Researcher: The target is an ABM domain-containing protein from Acidobacteriota.

Target sequence: MFAHVWRMRGKRKKAEDYEKFGRQITLSTLKKIDGCLDAYFLKVAEARKPEYLWVVLWRDQEALEAARTSPAWREQIKKFETGKFYKTIPIEWVCESLGSFEEPGAPKSAKAEKSPKAEKAEDGAPPREGGRKAFAPPTP

Starting binder: MTEAEKEANREFQAKLEEFRDNSEAVADDGTPDEQKRVEEIVDKAVKLLNADKHDPAIQAKIDPLFEEDLAVYLEFLRRKSQ

Predicted complex (target, then binder):
């Protein structure tokens, strides 16, 4: 599983328009693309200027690369370009998933037959929203 | 990928990072003229990167945009230091 991560700093005057575009056009497009497992459209909390993150989960790298050339994705990209929502060039990363609580689309059959109480160690410190600093990755 | 190709890609990514930082500074604090110039430069770069950011021919078309952005940024800095 691969993650496609985007960060965009937006124009203040375009923030509402971009948020609608992301919810109504980009999410709908991604939902229809084969191999797109999930997508998260995030706004950085408490930022003084509009800043957005996309985390899109893909079955594999081939599915992601095929999506980049798909007509649906290219049409969405042209609308994004025309909207001119960005203040500067967006940043993107393509990441290999190293794990999660439950992999999207991953069958659990190998471990699920007796759903034994996994480990007794459920050290769930409540997950903090640490995404802002953790999402200051090196530029691609 | 050859060692020369890896180094060229690192250099391109470093230039892109600088472009990003400089254009944002002008977009935030530039004069209306400086802001418009940077917006046009950024729009061209975004379209090229969306086409194919790994294609050397596309990267070569972006190289002049790095120079245009830097020129606006240096002008902006000179003006602010006065």
């Amino acid at each position: 599983m691969f993650a496609h991560v985007w960060r965009m700093r937006g124009k203040r005057k375009k923030a509402e328009d971009y948020e609608k575009f992301g919810r109504q056009i980009t999410l709908s497009t991604l939902k229809k693309i084969d191999g797109c497992l999930d997508a998260y459209f995030l706004k950085v909390a408490e930022a003084r200027k509009p800043e957005y993150l996309w985390v899109v989960l893909w079955r594999d790298q081939e599915a992601l690369e095929a999506a980049r050339t798909s007509p649906a994705w290219r049409e969405q990209i042209k609308k994004f370009e025309t909207g001119k929502f960005y203040k500067t060039i967006p940043i993107e990363w393509v990441c290999e998933s190293l794990g999660s609580f439950e992999e999207p689309g991953a069958p659990k059959s190998a471990k699920a037959e007796k759903s034994p109480k996994a480990e007794k160690a459920e050290d769930g410190a409540p997950p903090r929203e640490g995404g802002r600093k953790a999402f200051a990755p090196p530029t691609p | 990928m050859t060692e020369a190709e890896k180094e060229a890609n690192r250099e391109f990514q470093a230039k892109l990072e600088e472009f990003r930082d400089n254009s944002e500074a002008v977009a935030d604090d530039g004069t209306p003229d400086e802001q418009k110039r940077v917006e046009e430069i950024v729009d061209k770069a975004v379209k090229l990167l969306n086409a194919d950011k790994h294609d050397p021919a596309i990267q070569a078309k972006i190289d002049p945009l790095f120079e245009e952005d830097l020129a606006v940024y240096l002008e902006f800095l000179r003006r602010k230091s006065q």

All structures and binding effects discussed here come from computation, not measurement.

The first trial is E17→K/E39→K, in the binder's helices 1 and 2. What happens?

Modeller: The modelled interaction gets far weaker, and no reliable pose emerges. E17 has no steady contact to lose, but E39 gives up a salt bridge with the target's K11. Lysine facing lysine may be repulsive, though the two mutations cannot be separated.

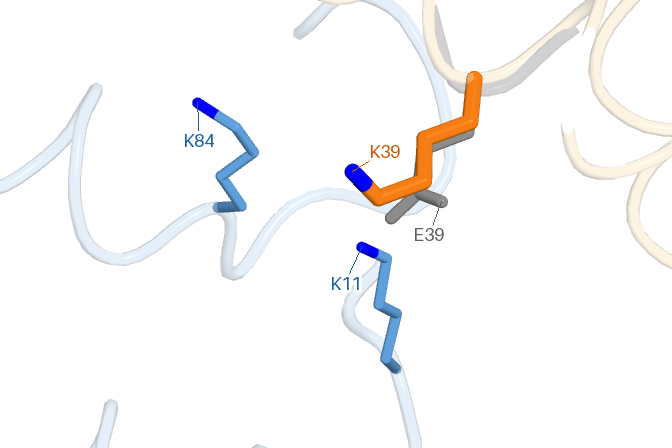
E39→K beside the target's K11 and K84, with the old side chain gray, the new one orange and target residues blue. Throughout, dashed lines are the polar contacts of just the one model drawn; the discussion ignores those that don't recur across predictions.

Researcher: What about L49→E in helix 2?

Modeller: Predicted binding is about unchanged, so the starting design remains the baseline. Leucine only grazes the target's I89, while glutamate rests against it. The binder's R20 loses a backbone hydrogen bond to the target's T88, which may offset any gain.

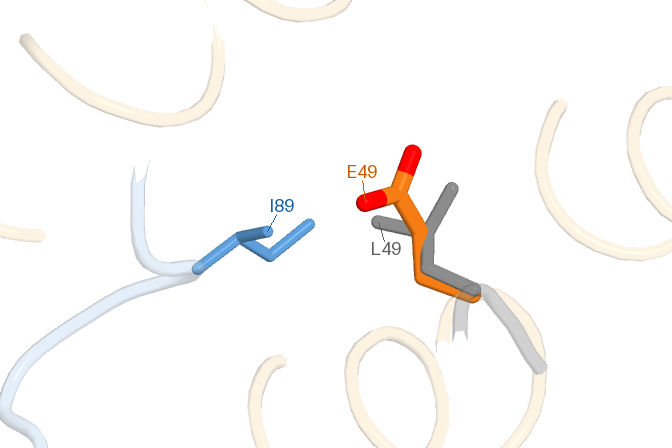
L49→E with the target's I89.

Researcher: And F19→H in helix 1?

Modeller: That weakens the modelled interaction. Phenylalanine packs against the target's I89, whereas the smaller, more polar histidine finds no steady partner. The pose shifts, bringing the binder's L16 and V42 onto I89 but costing R20 and S23 their hydrogen bonds to the target's T88. A hydrophobic ring seems to suit I89 better.

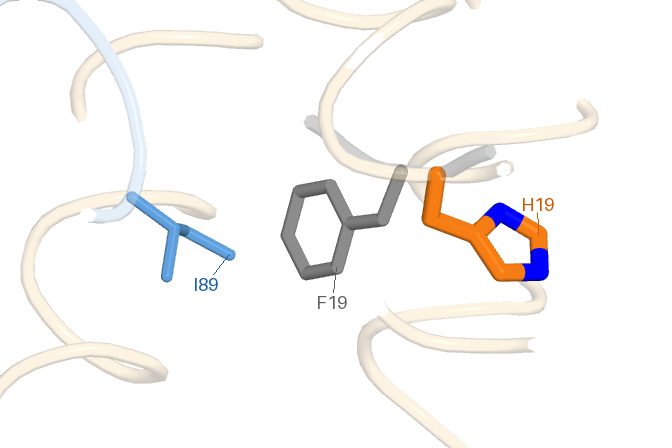
F19→H with the target's I89.

Researcher: How does Q13→L/K53→H fare, in helix 1 and a loop?

Modeller: The modelled interaction holds about level, and the baseline stays. Position 13 has no lasting contact either way. At 53, a salt bridge with the target's E92 becomes a hydrogen bond as the pose shifts, so that charge pair appears dispensable.

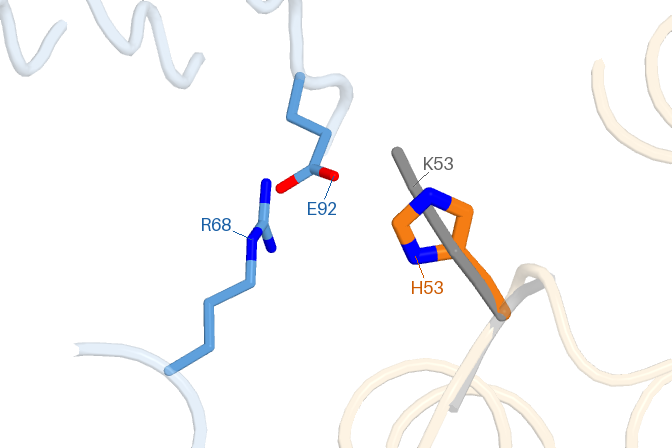
K53→H with the target's R68 and E92.

Researcher: Next is F19→Y/E39→R.

Modeller: The result is a much weaker modelled interaction. Tyrosine still packs on the target's I89, but arginine replaces the salt bridge to its K11 with a glancing touch. The binder's E24 gains a bridge to the target's R7, while R20 and S23 lose their hold on its T88. I suspect the charge reversal, though tyrosine may contribute.

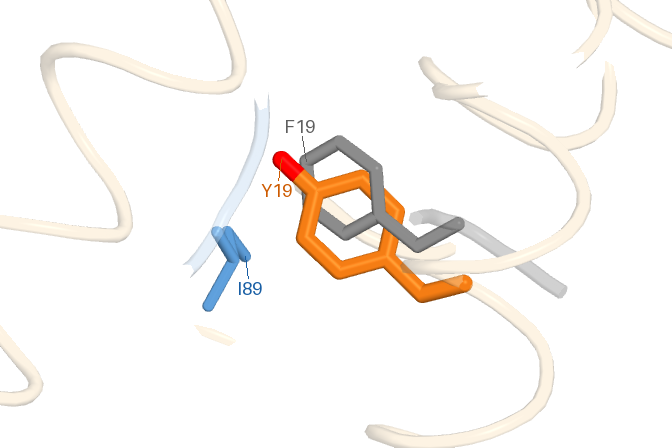
F19→Y with the target's I89.

Researcher: What does V46→A do in helix 2?

Modeller: It makes the modelled interaction far weaker. Valine packs against the target's Y86 and I89, while alanine scarcely reaches I89. The binder's D43 also loses its hydrogen bond to Y86, and R20 its backbone bond to the target's T88. Valine's branched side chain probably fills a hydrophobic space and steadies the contacts around it.

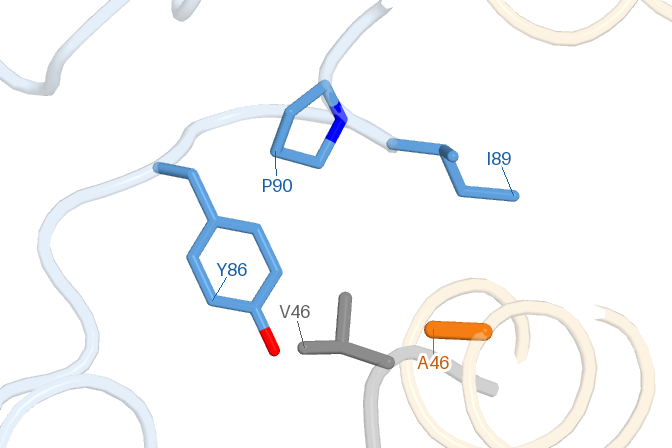
V46→A with the target's Y86, I89 and P90.

Researcher: And D28→N/D43→E, in helices 1 and 2?

Modeller: Predicted binding weakens sharply. D28's salt bridges with the target's K49 and K87 become hydrogen bonds. The longer E43 bridges to the target's K11 as well as K84, but drops the hydrogen bond to Y86. The binder's R20 and S23 also lose their bonds to the target's T88. Removing a charge between two lysines is a plausible cost, but neither mutation is isolated.

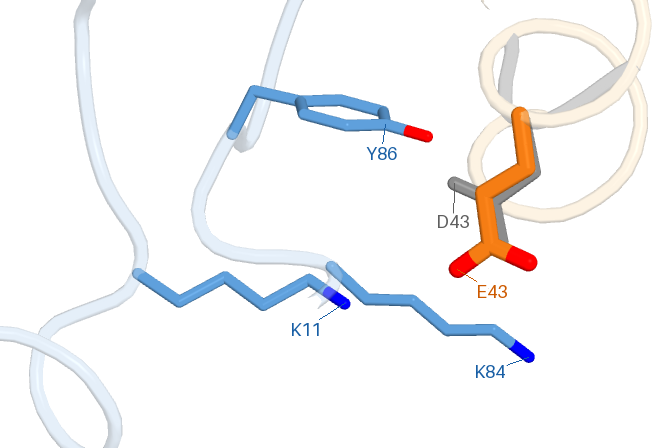
D43→E with the target's K11, K84 and Y86, the old binder overlaid on the new pose.

Researcher: What comes of A45→M/A60→E, in helices 2 and 3?

Modeller: The modelled interaction gets stronger, and this becomes the baseline. Methionine packs on the target's I89 as alanine does, but offers more hydrophobic surface. The pose shifts, adding the binder's L16 to that patch, although R20's backbone bond to the target's T88 goes. Position 60 makes no steady contact, so methionine is the likelier cause, without being tested alone.

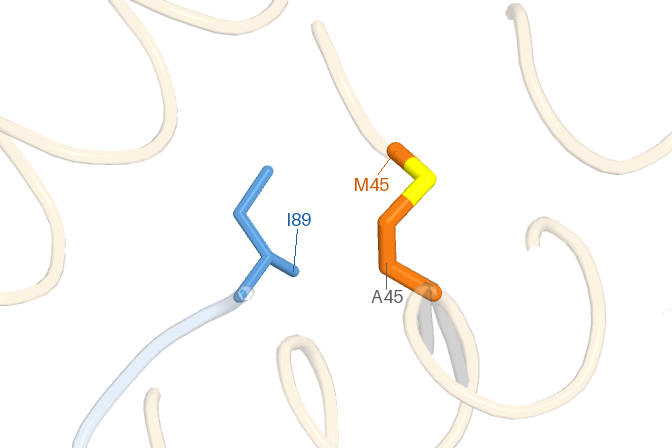
A45→M with the target's I89.

Researcher: On that baseline, what about E39→L?

Modeller: The modelled interaction comes out weaker. Leucine lies against the target's K11 and K87, and the binder's E24 gains packing on its T88, but the K11 salt bridge is gone. This single mutation suggests that packing cannot replace a negative charge here.

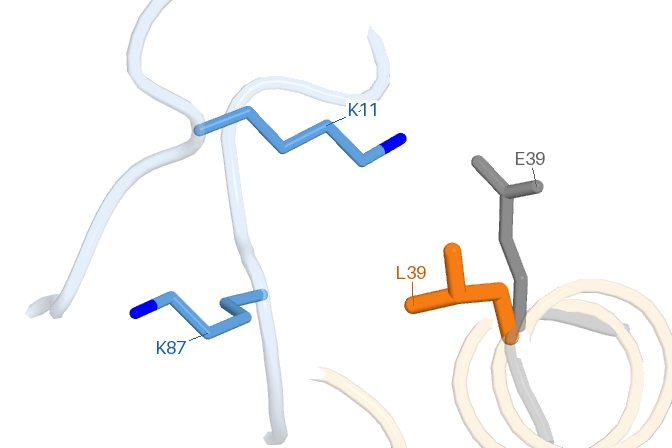
E39→L with the target's K11 and K87, the old binder overlaid on the new pose.

Researcher: And Q59→R in helix 3?

Modeller: There is no appreciable change in predicted binding, so it is not kept. Neither side chain has a steady contact with the target.

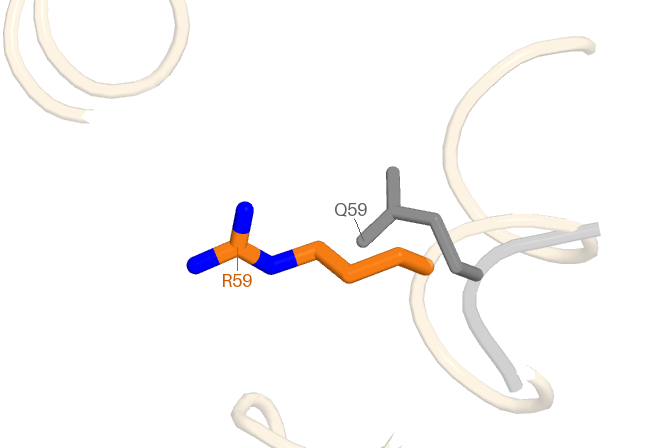
Q59→R, with no target residue near enough to draw.

Researcher: What follows from R20→N in helix 1?

Modeller: A weaker modelled interaction. Arginine packs on the target's T88, I89 and I91 and hydrogen-bonds to the backbone of I89 and P90. Asparagine keeps only the T88 and I89 contacts. In the shifted pose, the binder's E24 gains a salt bridge to the target's K87, but L16 leaves I89 and S23 loses its bond to T88. Asparagine seems to fit this stretch poorly.

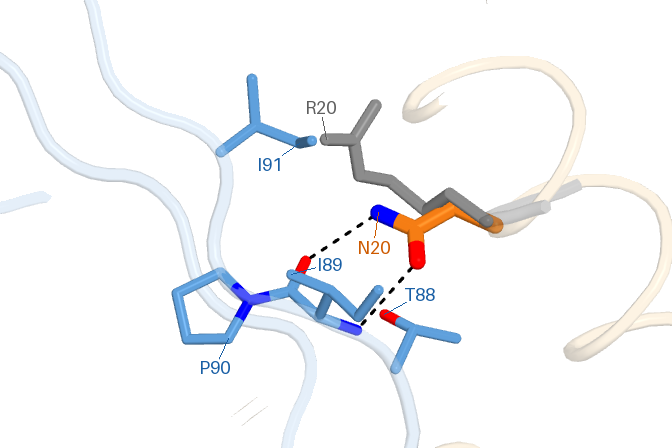
R20→N with the target's T88, I89, P90 and I91.

Researcher: How about E39→Q/L49→I?

Modeller: Together they weaken the modelled interaction. Glutamine reduces the salt bridge with the target's K11 to a hydrogen bond. Isoleucine keeps the packing on its I89 and adds F135, and the pose shifts so that the binder's D52 pairs with the target's R74. The outcome fits a need for charge at 39, though isoleucine's share is unknown.

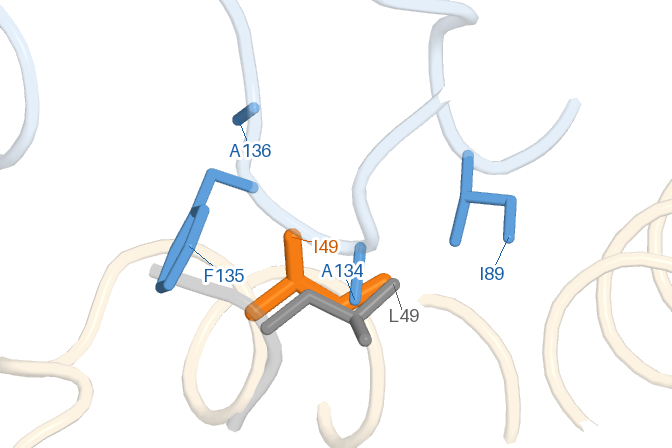
L49→I with the target's I89, A134, F135 and A136, the old binder overlaid on the new pose.

Researcher: And L16→E/K47→E, in helices 1 and 2?

Modeller: Predicted binding stays much the same, as does the baseline. E16 still packs on the target's I89, and E47 on its E81, now with like charges close together. The contacts do not explain why that is tolerated.

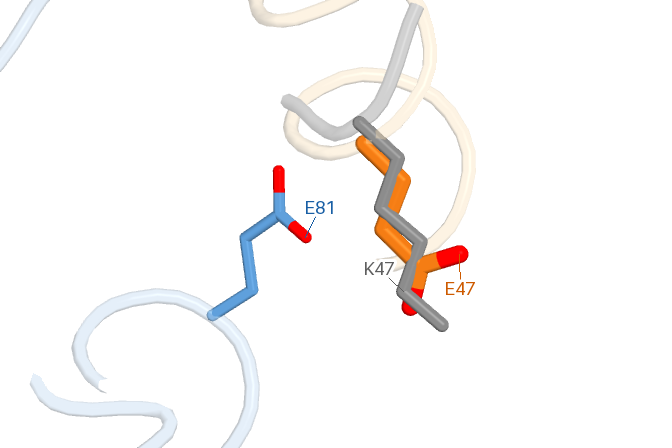
K47→E with the target's E81.

Researcher: What happens with D43→N/V46→A?

Modeller: The modelled interaction becomes far weaker. Asparagine only brushes the target's K84 and Y86, losing the salt bridge and hydrogen bond. Alanine keeps Y86 but loses the target's I89, as does the binder's L16 when the pose shifts. V46→A alone is very costly in the starting design, so it could account for much of this.

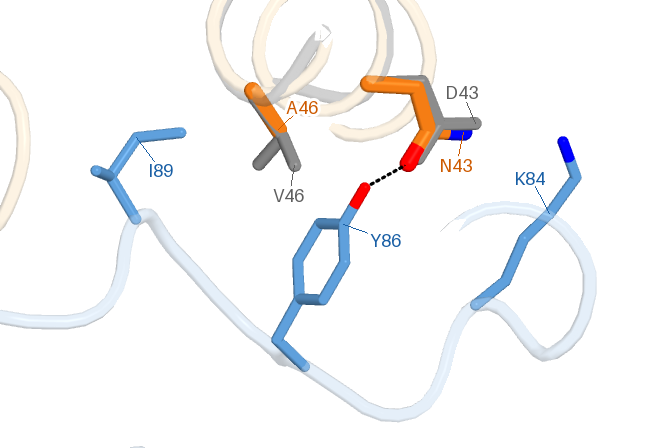
D43→N/V46→A with the target's K84, Y86 and I89, the old binder overlaid on the new pose.

Researcher: And D28→P/E39→M?

Modeller: Predicted binding is much weaker, with no dependable pose. The pair removes the acids that bridge to the target's K49, K87 and K11. Proline, lacking a backbone amide hydrogen, may also disturb helix 1. Their separate effects are unknown.

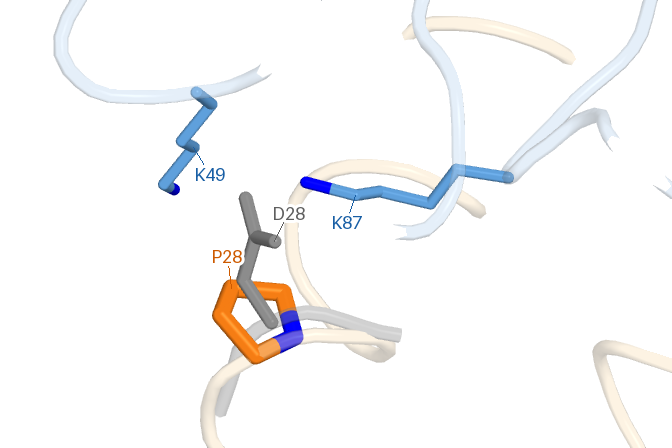
D28→P with the target's K49 and K87, the variant overlaid on the earlier design's pose.

Researcher: What does R20→A do?

Modeller: It strengthens the modelled interaction and is carried forward as the baseline. Arginine's hydrogen bonds to the target's I89 and P90 go, but alanine packs on I89 and I91 and restores the backbone bond to T88. Along helix 1, Q13 now bonds to the backbone of the target's E92, E17 packs on its I91, and D21 forms a salt bridge with its R9. A small, helix-favoring residue may let the helix settle against the target in a way that neither arginine nor asparagine allows.

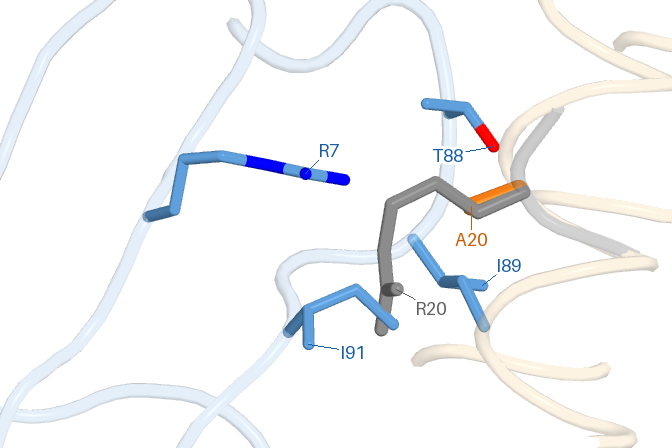
R20→A with the target's R7, T88, I89 and I91, the old binder overlaid on the new pose.

Researcher: Then D43→V?

Modeller: The modelled interaction is roughly unchanged, and the baseline stands. Valine keeps packing on the target's K84 but loses the salt bridge and all contact with Y86. Those contacts appear optional here, which cautions against blaming position 43 for the earlier paired losses.

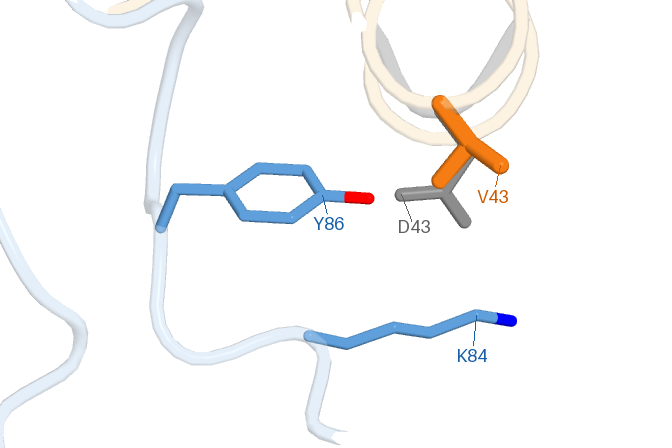
D43→V with the target's K84 and Y86.

Researcher: And V42→L in helix 2?

Modeller: With leucine, the modelled interaction gets weaker. Valine packs on the target's Y86 and T88, while leucine keeps only T88. The binder's E24 also trades packing on the target's R9 for T88. The longer side chain probably fits this space less well.

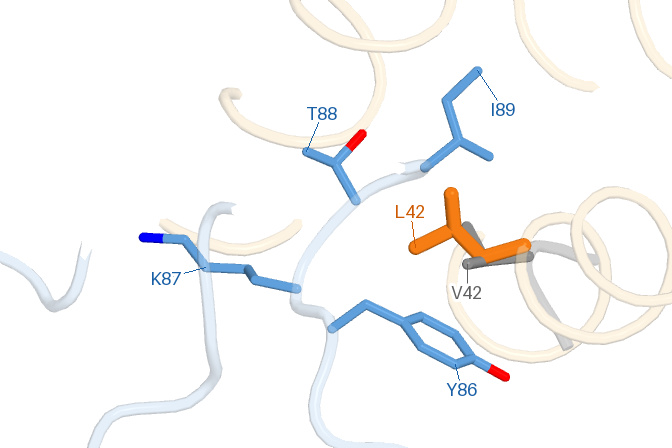
V42→L with the target's Y86, K87, T88 and I89.

Researcher: Which design is best overall?

Modeller: The one carrying R20→A/A45→M/A60→E. Its modelled interaction is far stronger than the starting design's, and its interface is predicted with confidence.

Final sequence: MTEAEKEANREFQAKLEEFADNSEAVADDGTPDEQKRVEEIVDKMVKLLNADKHDPAIQEKIDPLFEEDLAVYLEFLRRKSQ

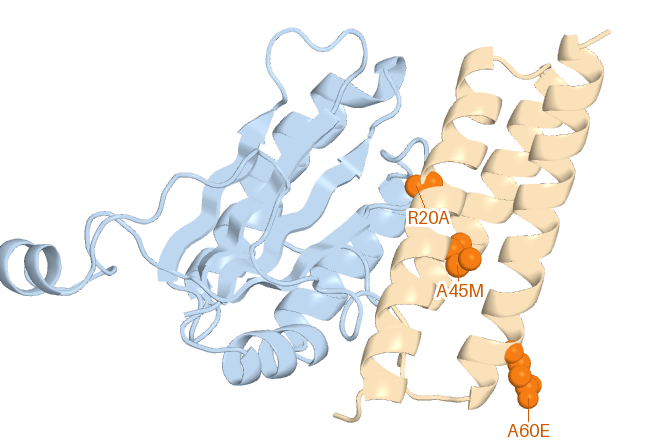
The final complex, target pale blue and binder pale orange, with side chains that differ from the start as orange spheres.

Researcher: What does this target want from a binder?

Modeller: The predictions favor close hydrophobic packing around the target's Y86, T88 and I89. On the binder, that means phenylalanine at 19, valines at 42 and 46, and probably methionine at 45. They favor alanine at 20, where the backbone bonds to T88 alongside the binder's S23.

Around that core, they favor acids facing the target's basic residues: E39 for K11 and, less certainly, D28 for K49 and K87. The binder's D21 and E24 pair with the target's R9, though neither is tested. Binder positions 13, 16, 43, 47, 49, 53 and 59 tolerate at least one substitution, some only tested in pairs or on an earlier baseline.

The predictions argue against removing or reversing the charge at 39, shrinking V46, lengthening V42, and placing histidine at 19 or asparagine at 20.